Designing a minibinder against a four helix bundle protein

The binder covered a largely helical surface of its target, a four helix bundle protein from a Gemmatimonadota bacterium, where nonpolar side chains lay among charged ones. All structures and binding outcomes here were computed, not measured.

Target sequence: MLLTQSMNGTLVSMDSYRSLEAWKQAHAAVILAHKVTEGLKQSKYWAIFDQLRRAVISIEANIVEGYALQSQAQCLKHLWIAFGSAAESECLVRAVAELGYLDPSVTAELEVLLGGALRTLRGLLRNPPRNPHAPRTTHHARLVHAPRTTHV

Starting minibinder, the first lead: MSEEEIEKILARKRVKAFRIVMKEVKEIGGDEDELIDAFSYRFDPETIKKLIKALENTDDPDEVVKIIQ

Computed backbone of the complex, before any changes:
Amino acid sequence: MLLTQSMNGTLVSMDSYRSLEAWKQAHAAVILAHKVTEGLKQSKYWAIFDQLRRAVISIEANIVEGYALQSQAQCLKHLWIAFGSAAESECLVRAVAELGYLDPSVTAELEVLLGGALRTLRGLLRNPPRNPHAPRTTHHARLVHAPRTTHV
Amino acid sequence: MSEEEIEKILARKRVKAFRIVMKEVKEIGGDEDELIDAFSYRFDPETIKKLIKALENTDDPDEVVKIIQ
């Protein structure tokens, strides 16, 4: 099973999204939310924790999916799903904090991570990435001037 | 706290999340299609259209939560 996997899909996925602050913040939120809810499946509040776990996973998964797609429109669709999932996740964390179901230091850390993901996703939506996988075509008469957000 | 009280808290938080996204869509010049995308994970398009209309008529989340309860 050695190298066929890493030569194709993995290389594209790893290179295009791992440098994004939005992905780093979402990934950290996924790890933390799952770690702190791991022993809580027997809780009468499990439905809330399950919803939180699903919402944070949706952030990361949609960032990854958006950057794997071949068109800017499809990428943006997934980035909007990620943004909506991040907003839901932050609100669920605030509900958990108000209810006292997790340690306040944990909910504060999740709020920081999710607030960061919201801010960085907002930036991507306002300055959308150029199609990450399309060949660079020099020019087409696009009627809308989207600023190029490249630092390269 | 009762299950009903917990569900009310969650519904209010979800309306707040929806308002956050609606504000961002408006600021970048988008329309209901972006909102449908953003919440397709949780709501069908008809529910989203109802939420948009309700939030245009009130800022009170308690008046809006009935749509998602």
């Amino acid at each position: 099973m050695l190298l066929t996997q890493s030569m194709n899909g993995t290389l594209v996925s790893m290179d295009s999204y791992r440098s994004l602050e939005a992905w780093k913040q979402a990934h950290a939120a996924v790890i933390l939310a799952h770690k702190v809810t791991e022993g809580l499946k027997q809780s009468k509040y499990w439905a809330i924790f399950d919803q939180l776990r699903r919402a944070v996973i949706s952030i990361e998964a949609n960032i990854v999916e958006g950057y794997a797609l071949q068109s800017q429109a499809q990428c943006l669709k997934h980035l909007w799903i990620a943004f909506g999932s991040a907003a839901e996740s932050e609100c669920l964390v605030r509900a958990v904090a108000e209810l006292g179901y997790l340690d306040p230091s944990v909910t504060a850390e999740l709020e920081v991570l999710l607030g960061g993901a919201l801010r960085t996703l907002r930036g991507l939506l306002r300055n959308p990435p150029r199609n990450p996988h399309a060949p660079r075509t020099t020019h087409h008469a696009r009627l809308v001037h989207a600023p190029r957000t490249t630092h390269v | 706290m009762s299950e009903e009280e917990i569900e009310k808290i969650l519904a209010r938080k979800r309306v707040k999340a929806f308002r956050i996204v609606m504000k961002e869509v408006k600021e970048i010049g988008g329309d209901e299609d972006e909102l449908i995308d953003a919440f397709s994970y949780r709501f069908d398009p008809e529910t989203i259209k109802k939420l948009i209309k309700a939030l245009e008529n009130t800022d009170d989340p308690d008046e809006v939560v009935k749509i998602i309860q």

Every mutation was made in the binder, and each step was compared with the current lead, the best design up to then.

1. The first step put leucine in place of Val25, aspartate in place of Phe39 and glutamine in place of Arg42. Val25 had packed on target Trp80, Phe39 had grazed Gly84, and Arg42 had formed a salt bridge with Glu88. The prediction was a far worse binder. Gln42 hydrogen-bonded to Glu88, but binder Arg14 also lost its bridge there, so the missing charge pairs may have contributed.

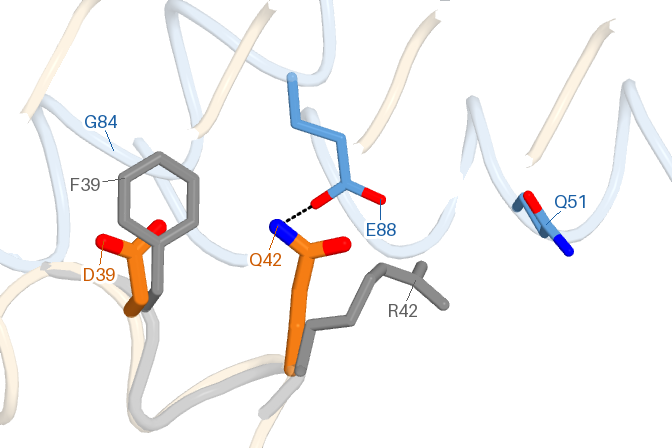
Glutamine at 42 and aspartate at 39 near target Gln51, Gly84 and Glu88, with old side chains gray, new ones orange and target residues blue. Dashes in these pictures mark polar contacts in a single prediction; some don't hold up in repeat predictions, and the text doesn't count them.

2. Phenylalanine went in place of Asp37, asparagine in place of Ala38 and isoleucine in place of Phe39. The old residues had touched target Lys77, Trp80 and, faintly, Gly84, respectively. Predicted affinity decreased sharply. Phe37 scarcely reached Lys77, and although Asn38 met Trp80, binder Glu34 left it. Crowding at that ring was one possible cause.

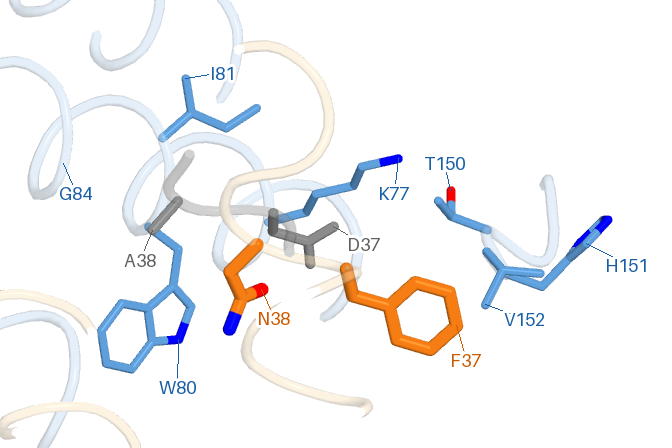
Asparagine at 38 and phenylalanine at 37 near target Lys77, Trp80 and Ile81.

3. Leucine was tried in place of Glu34, which had rested on target Trp80. The mutation was classed as affinity-lowering in the prediction. Leu34 still touched the ring, while binder Ile28 lost target Arg126. A greasier side chain apparently offered no advantage here.

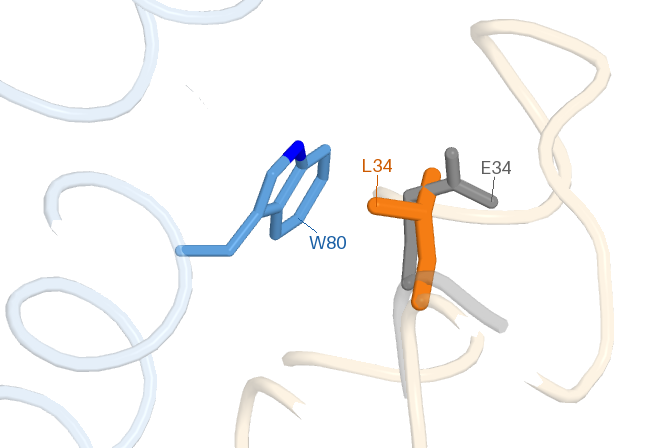
Leucine at 34 beside target Trp80.

4. This step combined tyrosine in place of Glu24, glutamine in place of Asp37 and asparagine in place of Ala38. Glu24 had paired with target Arg122 and Arg126, Asp37 had touched Lys77, and Ala38 Trp80. Predicted binding deteriorated greatly. No reliable complex emerged; removing acids opposite basic residues and enlarging position 38 were both plausible causes.

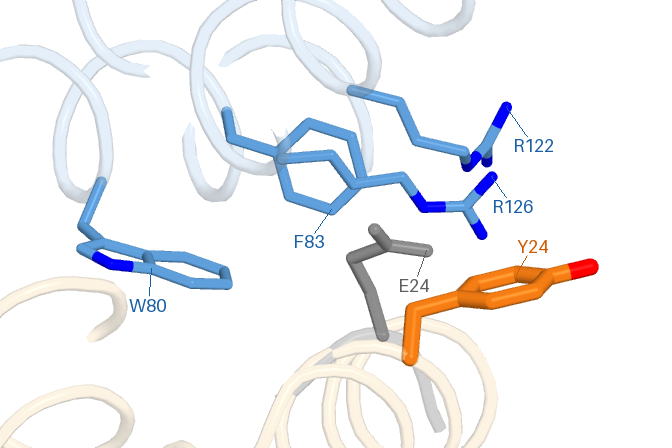
Tyrosine at 24, overlaid on the earlier pose, with target Trp80, Phe83, Arg122 and Arg126.

5. Isoleucine went in place of Arg14, tyrosine in place of Glu34 and threonine in place of Ala38. Arg14 had bonded to target Gln51 and Glu88, and the other two had lain against Trp80. Versus the current lead, this was probably a much weaker binder. Its placement was too uncertain to read contacts or single out a cause.

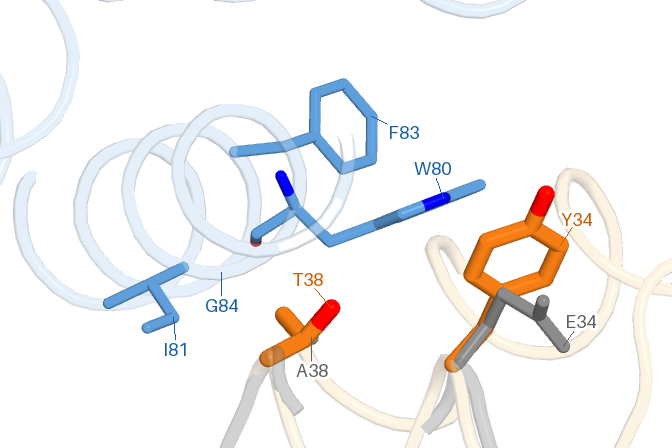
Threonine at 38 and tyrosine at 34, overlaid on the earlier pose, near target Trp80 and Ile81.

6. Next came glutamate in place of Leu10, which had packed on target Ile48. The prediction showed essentially no change in binding, and the lead stayed. Glu10 still touched Ile48, perhaps through the nonpolar stem of its side chain.

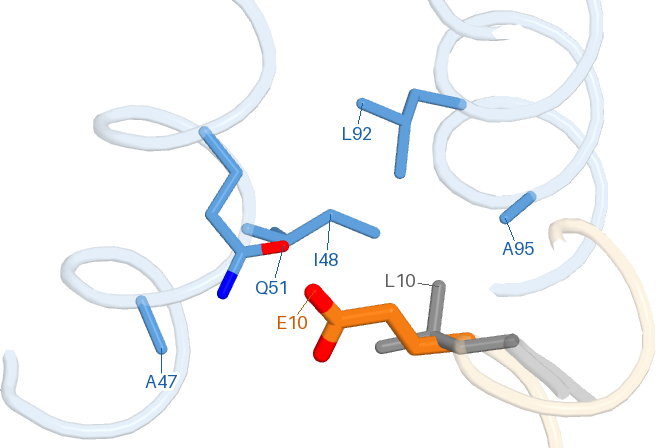
Glutamate at 10 near target Ala47, Ile48 and Leu92.

7. Tyrosine went in place of Ile6, threonine in place of Ile20 and isoleucine in place of Val25. Ile6 had touched target Tyr45 and Leu99, Ile20 nothing steadily, and Val25 Trp80. Predicted affinity was roughly maintained, and the lead was kept. Tyr6 held Leu99 and Ile25 held Trp80, but packing elsewhere along the binder's first helix thinned, so the contacts did not explain the tie.

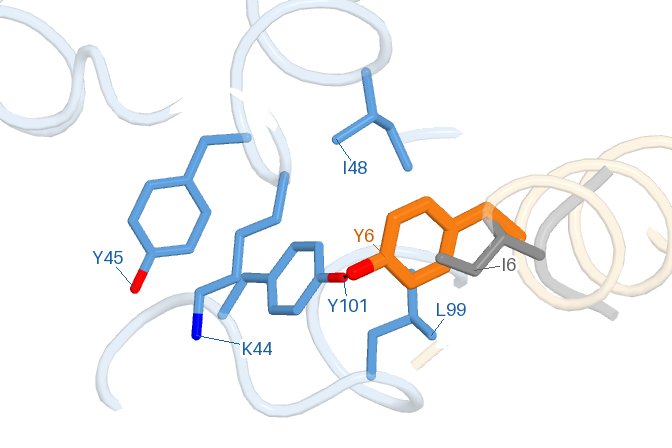
Tyrosine at 6 near target Tyr45, Leu99 and Tyr101.

8. This step paired tyrosine in place of Ala38, a neighbor of target Trp80, with asparagine in place of Arg42, the partner of target Glu88. The pair was predicted to be strongly affinity-lowering. The binder found no dependable position, which could have reflected added bulk, lost charge or both.

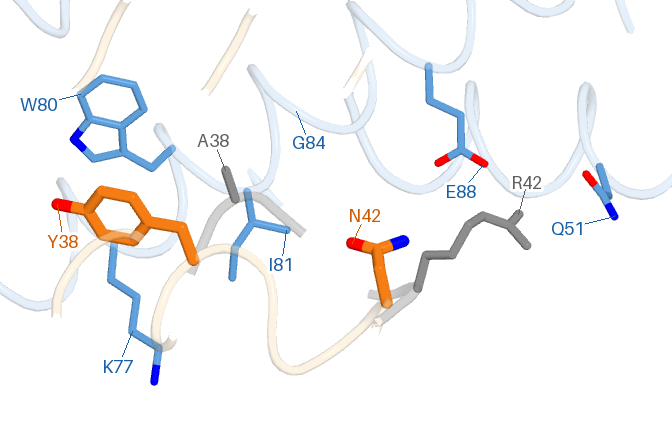
Tyrosine at 38 and asparagine at 42 with target Trp80 and Glu88.

9. Glutamine went in place of Glu24, tyrosine in place of Ala38 and tryptophan in place of Tyr41. Glu24 had bridged to target Arg122 and Arg126, Ala38 had met Trp80, and Tyr41 had reached Arg54 and Ser58. Binding probably deteriorated severely. The modelled arrangement was unreliable, leaving the mutations' effects inseparable.

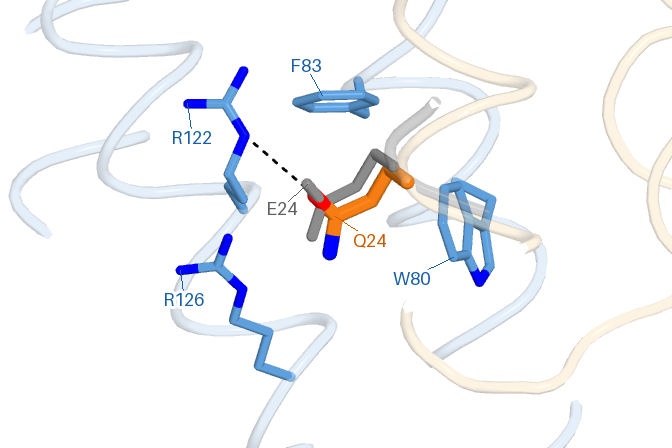
Glutamine at 24 with target Trp80, Phe83, Arg122 and Arg126.

10. Alanine went in place of Lys16, which had no steady partner, and glycine in place of Glu34, which had touched target Trp80. Against the current lead, this was probably the weaker binder. Gly34 barely met the ring, and binder Glu24 lost its bridge to target Arg126. Glycine may also have loosened the binder's second helix.

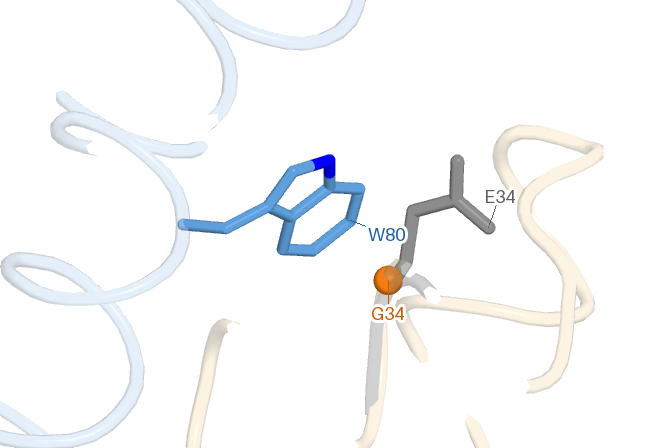
Glycine at 34 beside target Trp80.

11. Phenylalanine was tried in place of Tyr41, a loop residue that had packed on target Arg54 and Ser58 and hydrogen-bonded to the backbone of Arg54. The result was a better predicted binder, which became the current lead. Phe41 lay instead on target Gly84, Ser85 and Glu88. Without its hydroxyl, the ring seemingly settled against a stretch of helix left accessible by small side chains.

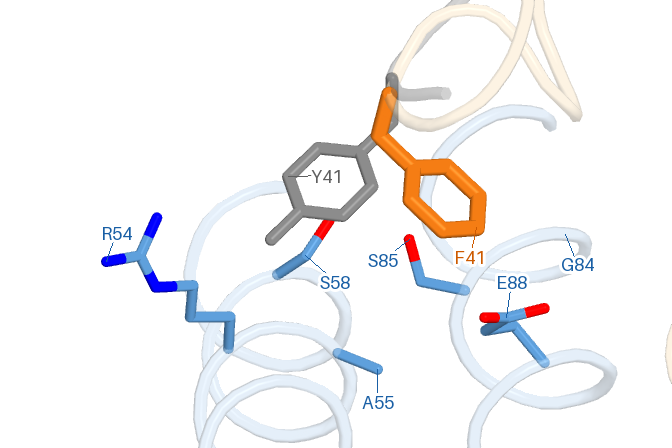
Phenylalanine at 41 with target Arg54, Ser58, Gly84, Ser85 and Glu88.

12. Tyrosine in place of Ala38, which had packed on target Trp80, was now tested alone. Predicted affinity fell steeply. Tyr38 touched Lys77 as well as Trp80, but binder Glu34 lost the ring. Every larger residue tried at 38 had come in a far poorer design, and this isolated case suggested a shortage of room.

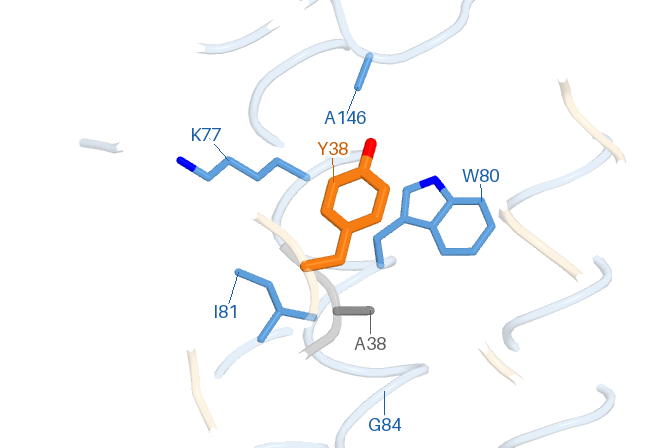
Tyrosine at 38 near target Lys77, Trp80 and Ile81.

13. Isoleucine went in place of Leu10 and aspartate in place of Glu34, which had touched target Ile48 and Trp80, respectively. The pair was predicted to be strongly affinity-enhancing and was carried forward. Ile10 reached Ala47 and Leu92 as well as Ile48, while Asp34 kept Trp80 with a shorter acidic side chain. Fuller nonpolar packing was a plausible reason, though neither mutation was tested alone.

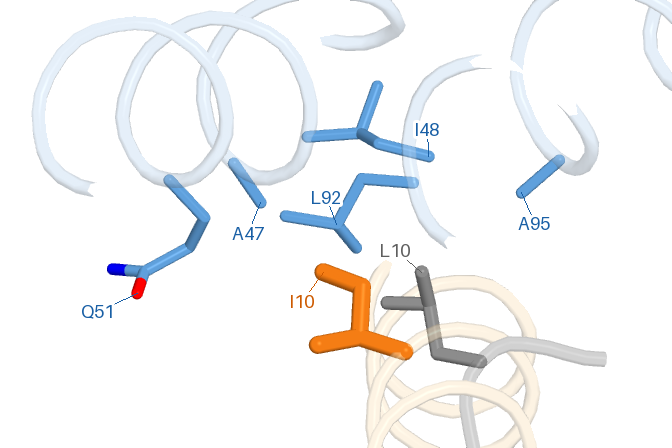
Isoleucine at 10 among target Ala47, Ile48 and Leu92.

14. Leucine went in place of both Ile28 and Phe41, and glutamate in place of Arg42. Ile28 had touched target Trp80, Leu125 and Arg126; Phe41 had covered Ile81, Gly84, Ser85 and Glu88; Arg42 had bonded to Gln51 and Glu88. Predicted binding deteriorated. Leu28 lost Leu125, Leu41 kept only Ile81, and Glu42 brought a negative charge close to Glu88. Thinner packing and repulsion could both have contributed.

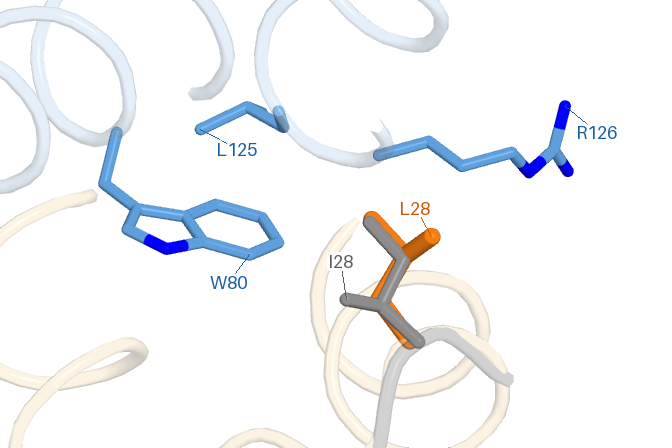
Leucine at 28 with target Trp80, Leu125 and Arg126.

15. Methionine went in place of Ile6, phenylalanine in place of Ile20 and leucine in place of Pro61. Ile6 had touched target Tyr101, Ile20 had grazed Ala87 and Cys91, and Pro61 had no steady target contact. This variant was probably the stronger binder, and it took over as the current lead. Met6 added Ile48, Phe20 packed on Phe83, Ala87 and Leu118, and Leu61 stayed clear of the target. The longer and larger side chains may together have covered more nonpolar surface.

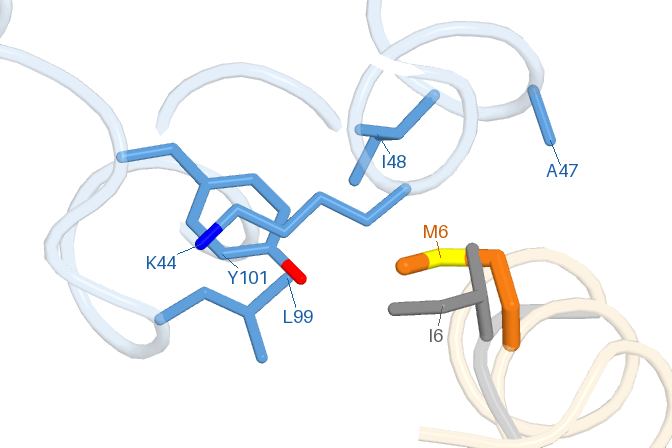
Methionine at 6 near target Ile48, Leu99 and Tyr101.

16. Alanine was tried in place of Arg14, which had hydrogen-bonded to target Gln51 and formed a salt bridge with Glu88. The prediction was little change in binding, so arginine stayed. Ala14 hardly touched Glu88, but the binder shifted, bringing its Ile10 against Gln51 and its Arg42 into packing contact with Glu88. These adjustments may have compensated.

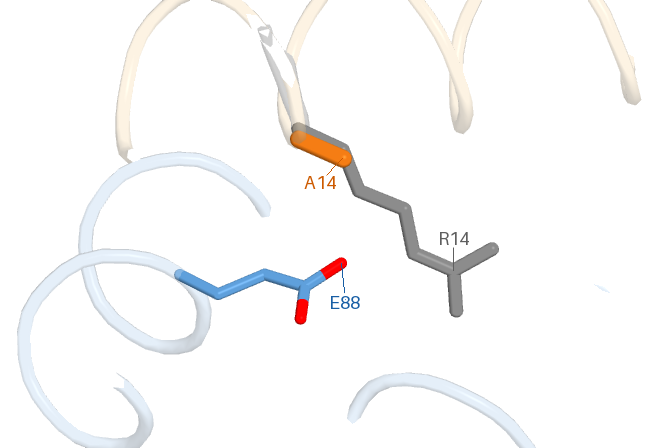
Alanine at 14 near target Glu88, with the old binder overlaid on the new pose.

17. Tryptophan went in place of Glu27 and tyrosine in place of Ile28. Glu27 had brushed target Arg122 and Arg126, while Ile28 had packed on both and on Trp80 and Leu125. Predicted affinity decreased. The binder adopted a different pose, with Tyr28 at target Lys44 and Tyr45 and Trp27 lacking a steady partner. The rings perhaps fitted the original site poorly.

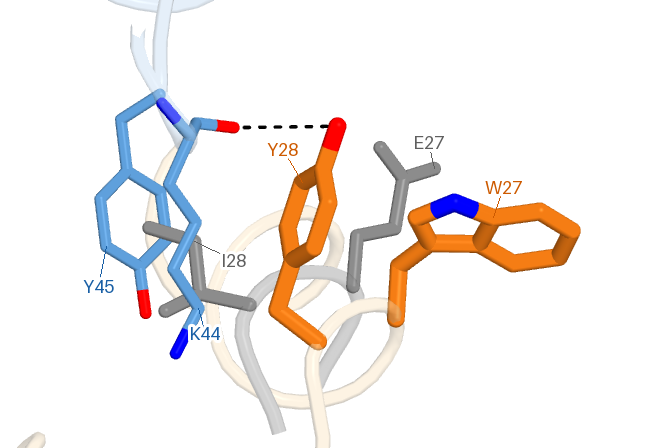
Tyrosine at 28 and tryptophan at 27 with target Lys44 and Tyr45, the old binder overlaid on the new pose.

18. Asparagine went in place of Met6, which had packed on target Ile48 and Tyr101, and methionine in place of Asp37, which had touched Lys77 and paired with Arg148. The variant was predicted to be affinity-lowering. Asn6 touched Leu99 and hydrogen-bonded to Tyr101 but lost Ile48; Met37 gained Ile81 but gave up the salt bridge. The losses apparently outweighed the gains.

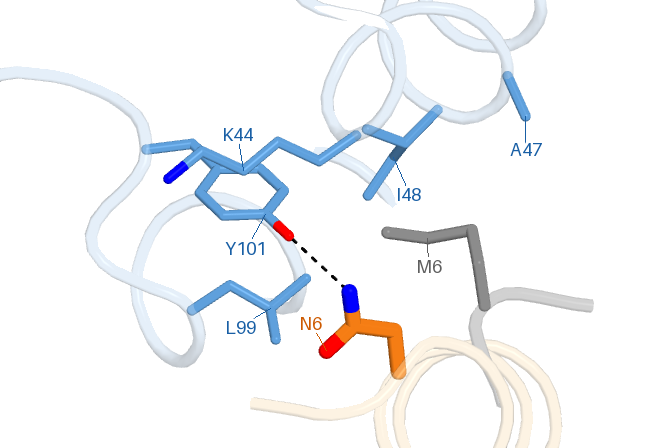
Asparagine at 6 near target Ile48, Leu99 and Tyr101.

The best design came from step 15 and carried Met6, Ile10, Phe20, Asp34, Phe41 and Leu61. It was predicted to bind far better than the start, with a confidently modelled interface.

Final sequence: MSEEEMEKIIARKRVKAFRFVMKEVKEIGGDEDDLIDAFSFRFDPETIKKLIKALENTDDLDEVVKIIQ

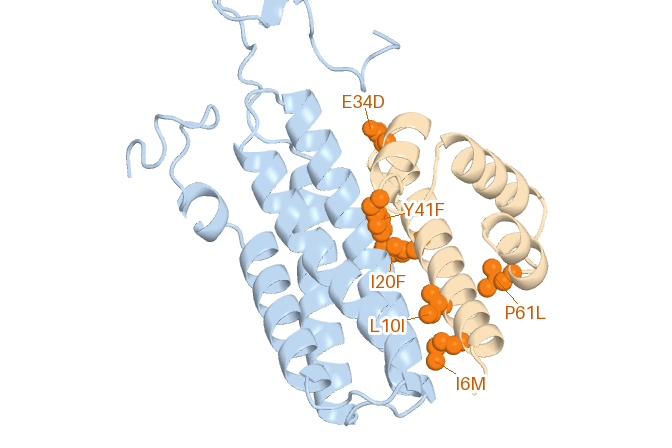
The final complex, with the target pale blue, the binder pale orange and side chains that differ from the start as orange spheres.

The predictions favored nonpolar packing along the binder's first helix: Met6 and Ile10 around target Ile48, and Phe20 and Val21 on target Phe83, although positions 6, 10 and 20 tolerated some polar substitutions. Target Trp80 was best surrounded by compact binder residues, namely Val25, Ile28, Asp34 and Ala38. At binder position 41, phenylalanine over target Gly84 and Ser85 was preferred to tyrosine.

The favored design also matched charges, with binder Lys13 opposite target Glu98, Arg14 and Arg42 opposite Glu88, Glu24 opposite Arg122, and Asp34 and Asp37 opposite Arg148. Of these, Arg14 appeared dispensable. The predictions argued most clearly against bulk at 38, and also against leucine at 34. Less firmly, because those mutations came in groups, they discouraged large rings at 27 and 28 and removing the charges at 24, 37 or 42.